# A minibinder against a heavy-metal-associated domain protein

The target is a heavy-metal-associated domain-containing protein from Aromatoleum, and the sequence used may represent one domain of it.

Target sequence: MDEFDQLQRFTGYLRIAHHIPGRIRLKLEGDLDSARLAAIGDAKRFGRALDSISGVHSVKLNILARSCTIEYDTSTIPSAAWPDLLGGVRSSAAETLLDILVTKHRELLGA

The starting design is an 85-residue minibinder: GLPYFKVKSKKEEKQVLKIIDLIDGFNFHSGADDVESVSKLTAEDFLNYLEKNVPKSKLNFSKEFLIKVFEEFKEGFPKAQALLN

Predicted starting complex, target first:
């Protein structure tokens, strides 16, 4: 559960900065500690986890801007999944993305 | 802090953070998300982007200050991205 818990904690600091179908930019917001190496390590783990899930084509981190850009397949991940999941709306789109993330988290734990 | 930027005060740090957000929007608009593509962007194109795409109420910065921060961003970006390796 540690990687999944870190992912959920990290997503709590995310907002959508820009979004078109198939390409989303998430911004790290909030009062993040200036302990930059630890935050970079968390961001790298987050990016690797996202890059490996079904429907994600690429994840590009921007350290200076504190953002990441995700390109994804809209037939796998509905574009509404992102604002719904991040906004706490329990739509079918959000459940689709959540199920994908939970499945990858279990795979990373090595069951 | 902002180790890749020359910042004189905490007030100026907040201004630089806002300009970094504007640069990030310019990068997204330009499709620039890696070191090579960001290196090709110019301050002139950044200023044109701001004039056309950002409300004037959010542009409470001198042209000179915007250019300074943009050039520091370009210089720092490959160094910061190298931490991902």
């Amino acid at each position: 559960m540690d990687e999944f818990d870190q992912l959920q904690r990290f997503t709590g600091y995310l907002r959508i900065a820009h979004h078109i179908p198939g390409r989303i930019r998430l911004k790290l917001e909030g009062d993040l500690d200036s302990a930059r190496l630890a935050a970079i390590g968390d961001a790298k783990r987050f990016g690797r986890a996202l890059d490996s899930i079904s429907g994600v084509h690429s994840v590009k981190l921007n350290i200076l801007a504190r953002s990441c850009t995700i390109e994804y397949d809209t037939s796998t991940i509905p574009s509404a999944a992102w604002p719904d999941l991040l906004g706490g709306v329990r739509s079918s789109a959000a459940e689709t993305l959540l199920d994908i993330l939970v499945t990858k988290h279990r795979e990373l734990l090595g069951a | 802090g902002l180790p890749y930027f020359k910042v004189k005060s905490k007030k100026e740090e907040k201004q630089v953070l806002k300009i970094i957000d504007l640069i990030d929007g310019f990068n997204f608009h330009s499709g620039a998300d890696d070191v090579e593509s960001v290196s090709k962007l110019t301050a002139e194109d950044f200023l044109n982007y701001l004039e056309k795409n950002v409300p004037k109420s959010k542009l409470n910065f001198s042209k000179e200050f915007l250019i300074k921060v943009f050039e520091e961003f370009k210089e720092g970006f490959p160094k910061a991205q190298a931490l991902l390796n």

The site combines strands bearing the target's His18, Arg23, Arg25, Lys27, Lys60, Leu61, Asn62, Ser67, Thr69 and Glu71 with helical residues Lys44, Ile63, Leu64 and Ala65. The binder's first helix and the following loop lie against the strands, while its fourth helix meets the stretch from Leu61 to Leu64.

All structures and binding effects described here come from computation, not measurement. Each candidate carries one or two substitutions in the binder and is compared with the current lead, initially the starting design.

## The fourth helix and the loop facing Arg23

Phe77Leu with Leu84Val is predicted to bind worse. In the starting design, Phe77 rests on the target's Asn62 and Leu64, while Leu84 lies against Lys44, Leu61 and Ile63. Both replacements are smaller and may fill these spaces less well, but the candidate's placement is too uncertain to describe its contacts.

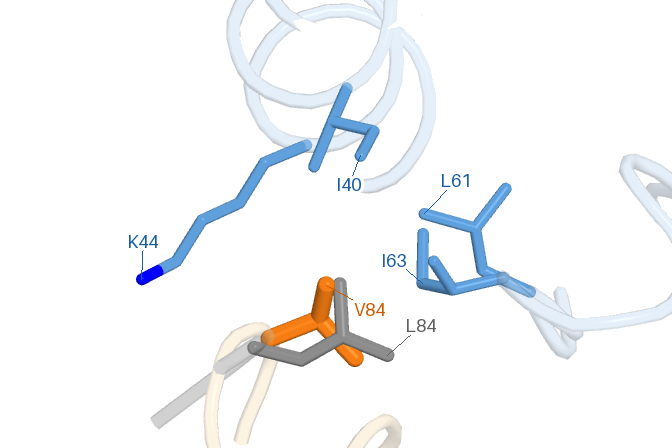
Leu84Val near the target's Ile40, Lys44, Leu61 and Ile63, with the old side chain in gray, the new one in orange and target residues in blue. The close-ups each come from a single predicted structure, whose polar contacts are dashed; only those that persist from model to model count as bonds in the text.

The calculation favors Gly31Lys with Phe73Tyr, and this candidate becomes the current lead. Tyr73 keeps the ring contact with the target's Leu64 and adds a hydrogen bond to Asn62, as its hydroxyl group allows. Lys31 lies along the target's Arg23, which glycine only grazed, and the binder's Asp33 gains a salt bridge to Arg25. Either substitution could supply the benefit.

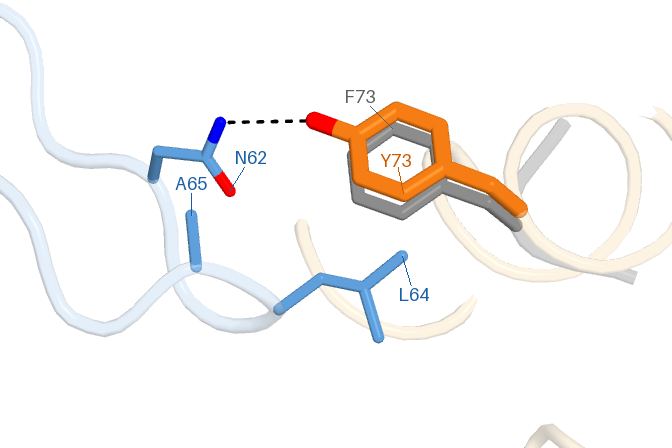
Phe73Tyr beside the target's Asn62, Leu64 and Ala65.

Ala80Phe with Gln81Asn is predicted to bind far worse. Ala80 sits against the target's Ile63 and Leu64, whereas phenylalanine meets only Leu64. Gln81 hydrogen bonds to the target backbone at Leu61 and Ile63, but asparagine, one carbon shorter, hardly reaches Leu61. The binder's Tyr4 and Phe5 also leave Leu64, and new contacts elsewhere do not compensate.

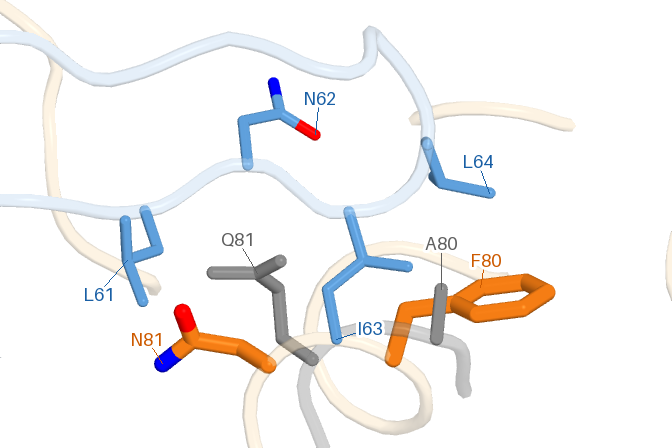
Ala80Phe and Gln81Asn near target residues Leu61 through Leu64.

Ala32His with Gln81Tyr is strongly disfavored by the calculation. His32 makes no lasting contact, where alanine brushed the target's Arg23. Tyr81 leans on the target's Lys60 and gives up both backbone hydrogen bonds. The binder's Asn85 picks up one to Leu61, but Phe5 separates from Leu64 and Phe77 from Asn62.

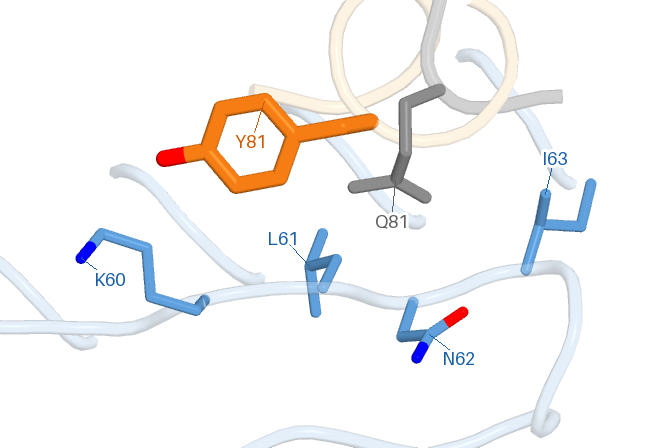
Gln81Tyr with the target's Lys60, Leu61, Asn62 and Ile63.

Leu84Glu alone is predicted to bind worse. Glutamate still touches the target's Lys44, but loses leucine's contacts with Leu61 and Ile63 and the backbone hydrogen bond to Lys44. Despite the nearby positive charge, this position appears better served by nonpolar packing.

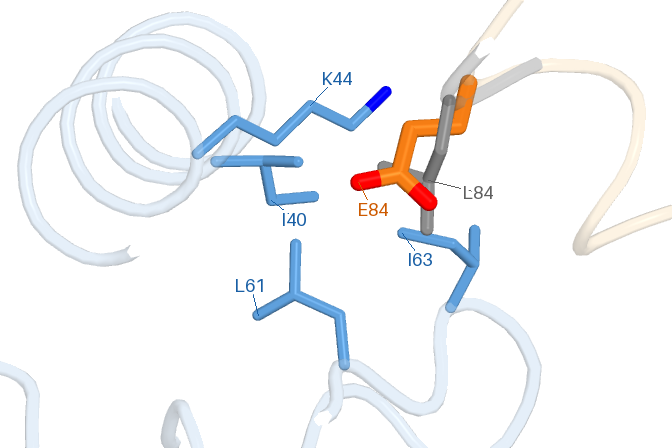
Leu84Glu among the target's Ile40, Lys44, Leu61 and Ile63.

The calculation also disfavors Ala80Leu. Leucine touches the target's Ile63 and Leu64 just as alanine does, but the binder's Tyr4 and Phe77 lose Leu64, and Leu84 loses its hydrogen bond to Lys44. The extra bulk probably props the helix away from the surface, at its neighbors' expense.

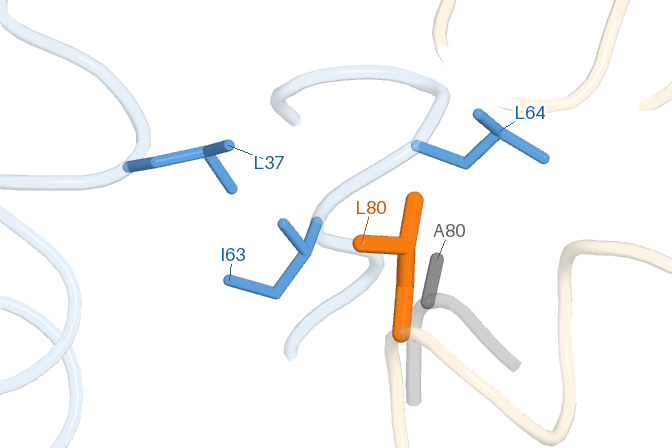
Ala80Leu near the target's Leu37, Ile63 and Leu64.

With Tyr73Met and Ala80Trp, predicted binding is much worse. Methionine retains the target's Leu64 but drops the hydrogen bond to Asn62. Tryptophan contacts Leu64 without Ile63, and the binder's Phe77 again parts from Leu64. Crowding at position 80 is a plausible cause, although the lost hydrogen bond may contribute.

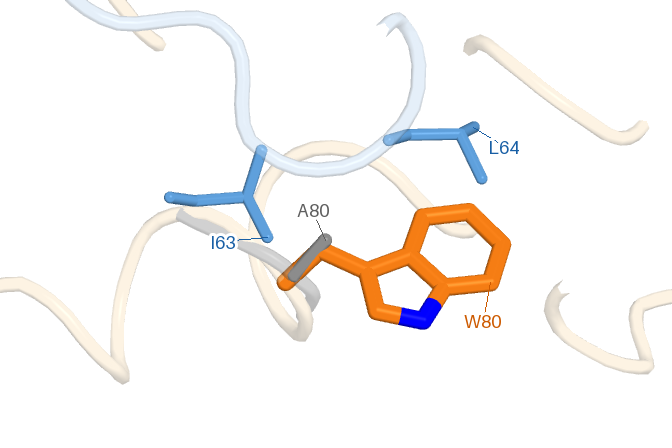
Ala80Trp against the target's Ile63 and Leu64.

## The first helix and the arginine pair

Phe28Val with Lys31Ile is predicted to bind worse. Phe28 spreads across the target's His18, Arg23 and Arg25 and makes a backbone hydrogen bond to Arg23, an arrangement suited to a flat ring beside flat charged groups. Valine only skims Arg25 and Thr69, and Ile31 has no persistent partner. The binder's Asp33 also loses its salt bridges to both arginines.

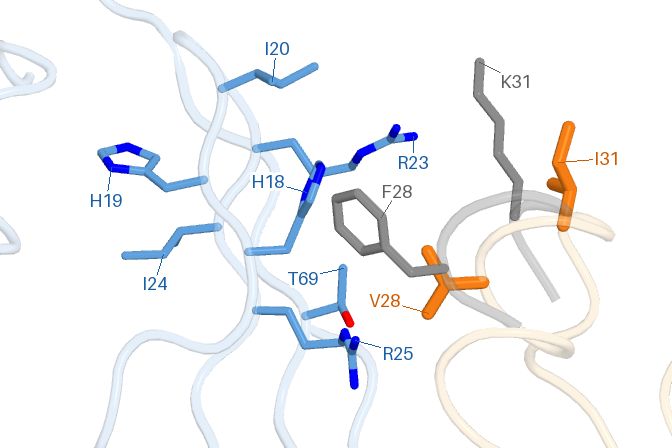
Phe28Val and Lys31Ile near the target's His18, Arg23, Arg25 and Thr69.

Asp24His is heavily disfavored by the calculation. Like aspartate, histidine hydrogen bonds to the target's Arg25 and Ser67 and touches Ala65, but the salt bridge to Arg25 disappears. The binder's Phe77 also loses Leu64. Since most local contacts survive, the negative charge is probably what makes aspartate valuable here.

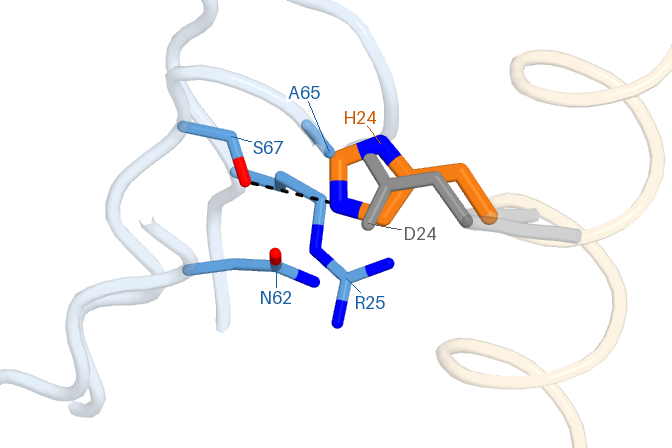
Asp24His with the target's Arg25, Asn62, Ala65 and Ser67.

## The surface around Leu61 and Ile63

Gln81Arg with Leu84Ile is predicted to bind worse. Arginine keeps the hydrogen bond to the target backbone at Leu61 but misses the one at Ile63. Isoleucine preserves leucine's three packing partners, though not the backbone hydrogen bond to Lys44, and the binder's Phe5 leaves Leu64. The cost cannot be divided between the substitutions.

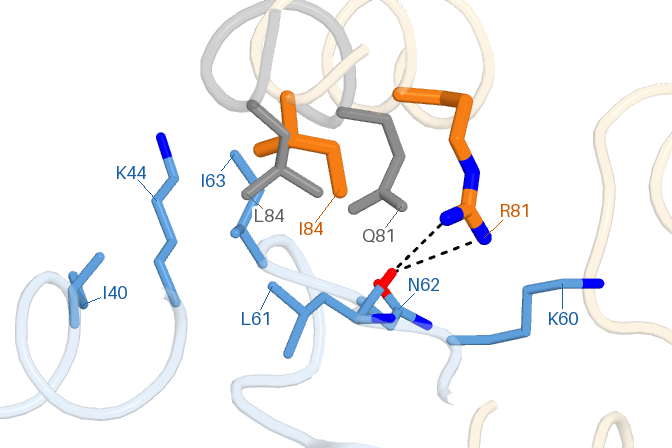
Gln81Arg and Leu84Ile near the target's Lys44, Leu61 and Ile63.

On its own, Gln81Ala is disfavored. Alanine makes no stable contact, so both hydrogen bonds to the target backbone vanish, along with the contact between the binder's Phe5 and Leu64. Glutamine seems to combine the necessary reach with an amide that can both donate and accept, a combination missing from asparagine, tyrosine, arginine and alanine.

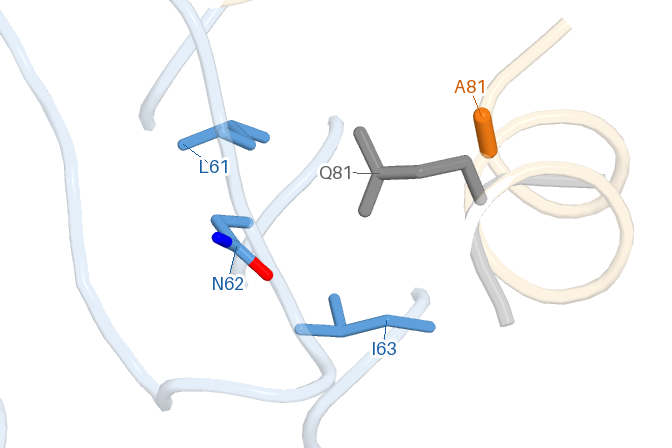
Gln81Ala opposite the target's Leu61, Asn62 and Ile63.

## The strand face and the binder's periphery

Asp33Tyr is predicted to bind better and joins Lys31 and Tyr73 in the current lead. The binder's aspartate forms salt bridges with Arg23 and Arg25, but also sits near the target's negatively charged Glu71. Tyrosine removes that likely repulsion, hydrogen bonds to Arg23, and lies on the target's Lys60 and Thr69. Meanwhile the binder's Asp21 gains a salt bridge to Arg25 and Phe28 reaches Thr69. Together these changes appear to outweigh the lost ion pairs and a lost backbone hydrogen bond from the binder's Asp24.

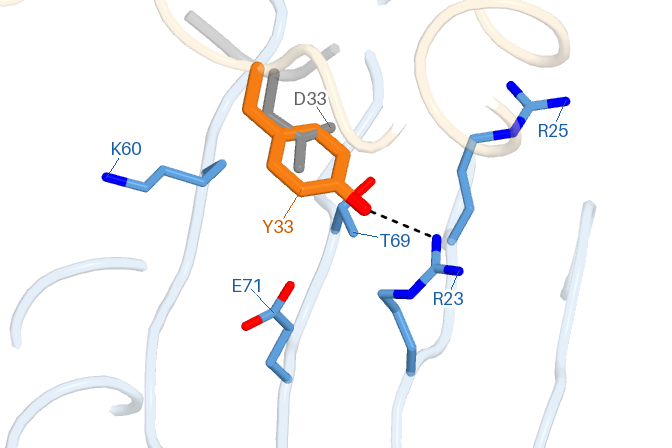
Asp33Tyr among the target's Arg23, Arg25, Lys60, Thr69 and Glu71.

Gly1Ser with Leu2Ile leaves predicted binding essentially unchanged and is not kept. The first residue trades a glancing contact with the target's Asp33 for one with Arg36, and the second has no regular partner in either form.

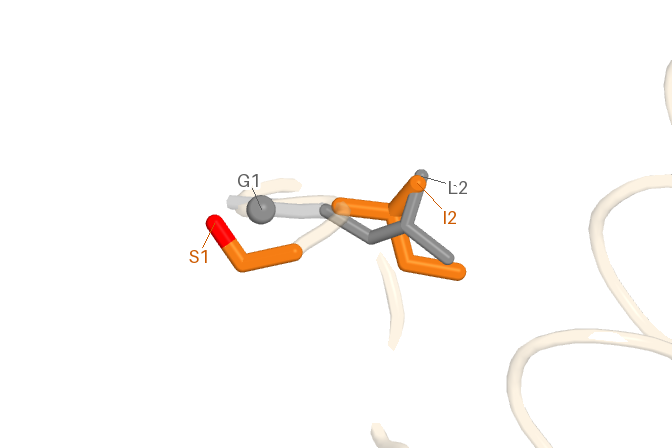
Gly1Ser and Leu2Ile, with no target residue close enough to be drawn.

The calculation is similarly indifferent to Leu17Glu with Lys68Glu, so the current lead stands. Neither original residue engages the target consistently. Glu17 only just reaches the target's Arg66, and Glu68 finds no partner.

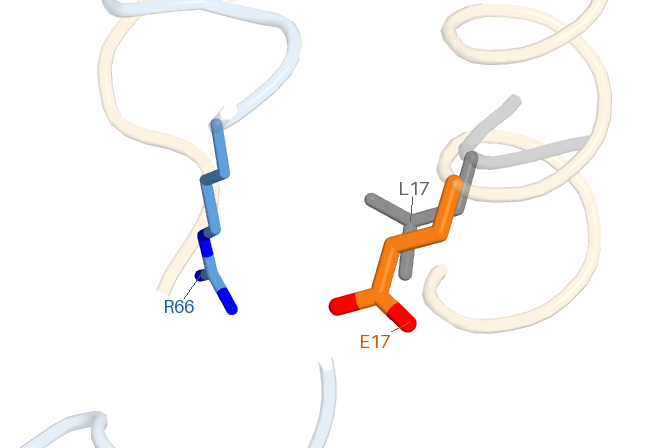
Leu17Glu near the target's Arg66.

Phe28Gln with Leu84Asp is predicted to bind far worse. Gln28 hydrogen bonds to the target's Arg25 and still touches Thr69, but abandons His18, Arg23 and Ile24. Asp84 forms salt bridges with the target's Lys44 and Arg48 while losing Leu61 and Ile63. The binder's Lys31 and Tyr33 also release Arg23, and Asp21 releases Arg25. The new polar bonds seem a poor exchange for broad packing.

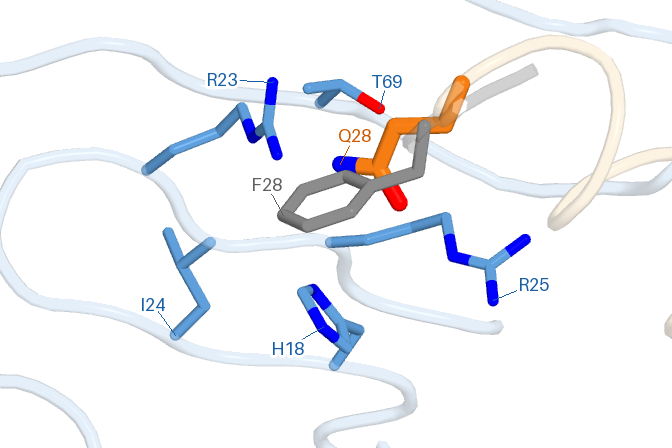
Phe28Gln with the target's His18, Arg23, Ile24, Arg25 and Thr69.

Tyr33Asp with Asn60Pro is strongly disfavored. The restored aspartate pairs with the target's Arg23, but loses Thr69 and again approaches Glu71, while the binder's Asp21 loses its bridge to Arg25. This agrees with the earlier preference for tyrosine. The binder's position 60 stays clear of the target, though proline could add to the cost by constraining its loop.

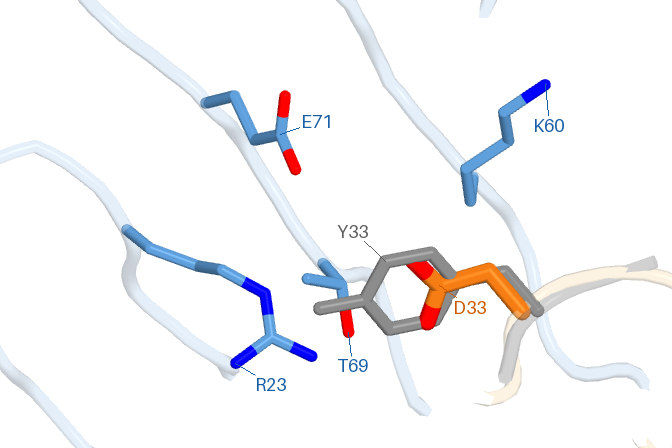
Tyr33Asp near the target's Arg23, Lys60, Thr69 and Glu71.

Lys31His with Lys58Glu is predicted to bind about as well as the current lead, which is retained. Histidine stays against the target's Arg23 and replaces a close approach of positive charges with a hydrogen bond. Position 58 makes no sustained contact either way. The contacts do not explain why this apparently better pairing brings no gain.

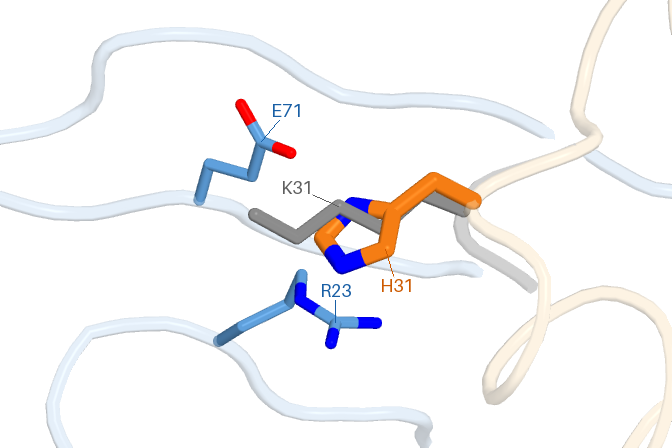
Lys31His beside the target's Arg23 and Glu71.

For Phe28Tyr with Ala80Ile, the prediction is much worse binding. Tyrosine keeps most of phenylalanine's contacts, losing the target's Ile24 and adding a hydrogen bond to the backbone of Arg23. Ile80 touches Ile63 and Leu64 as alanine does. These small differences hardly account for the drop. Crowding at position 80 would fit the other enlargements there, but a cost from Tyr28 cannot be excluded.

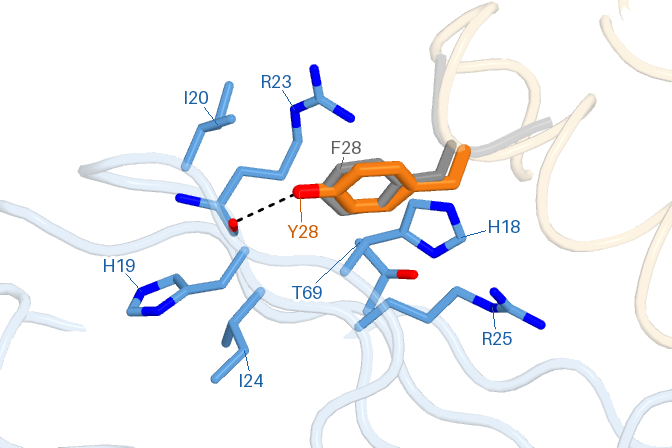
Phe28Tyr near the target's His18, Arg23, Ile24, Arg25 and Thr69.

Lys68Glu alone makes no appreciable difference to predicted binding and is not carried forward. Neither side chain holds a contact with the target, which probably explains why reversing the charge is tolerated.

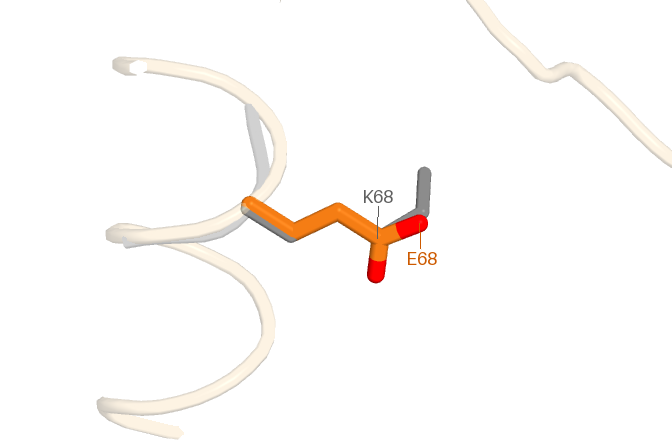
Lys68Glu, with no target residue near enough to be shown.

## The interface as a whole

The best design carries Gly31Lys, Asp33Tyr and Phe73Tyr. It is predicted to bind far better than the starting design, and its interface is modelled with confidence.

Its sequence is: GLPYFKVKSKKEEKQVLKIIDLIDGFNFHSKAYDVESVSKLTAEDFLNYLEKNVPKSKLNFSKEFLIKVFEEYKEGFPKAQALLN

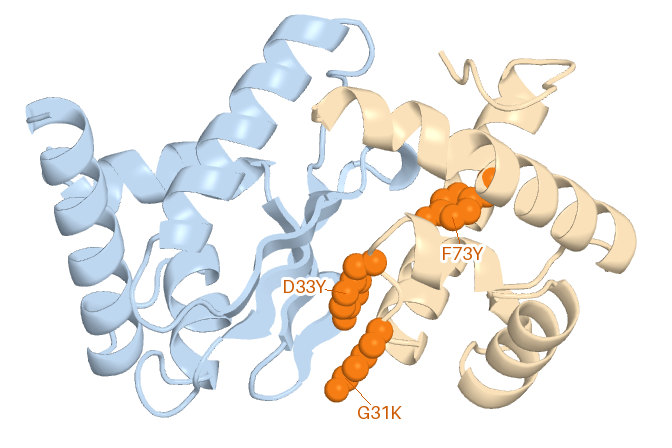
The whole complex, with the target in pale blue, the binder in pale orange and the side chains that differ from the start as orange spheres.

On the target's strands, the predictions favor a negative charge at binder position 24, facing Arg25, and a neutral aromatic side chain with a hydroxyl at position 33, bonding to Arg23 without repelling Glu71. Phenylalanine at 28 covers His18 and both arginines, though it was only ever replaced alongside another residue. Lysine or histidine appears acceptable at 31.

Around the target's Leu64, the favored arrangement has aromatic rings at binder positions 73 and 77, with Tyr73 also bonding to Asn62, although neither was tested alone. The evidence is more direct for a small alanine at 80, glutamine at 81 to engage the backbone of Leu61 and Ile63, and a nonpolar leucine at 84.

The predictions argue against bulk at 80, acidic residues at 33 or 84, and loss of the carboxylate at 24 or the glutamine at 81. The changes tried at peripheral positions 1, 2, 17, 58 and 68 offer no computed advantage.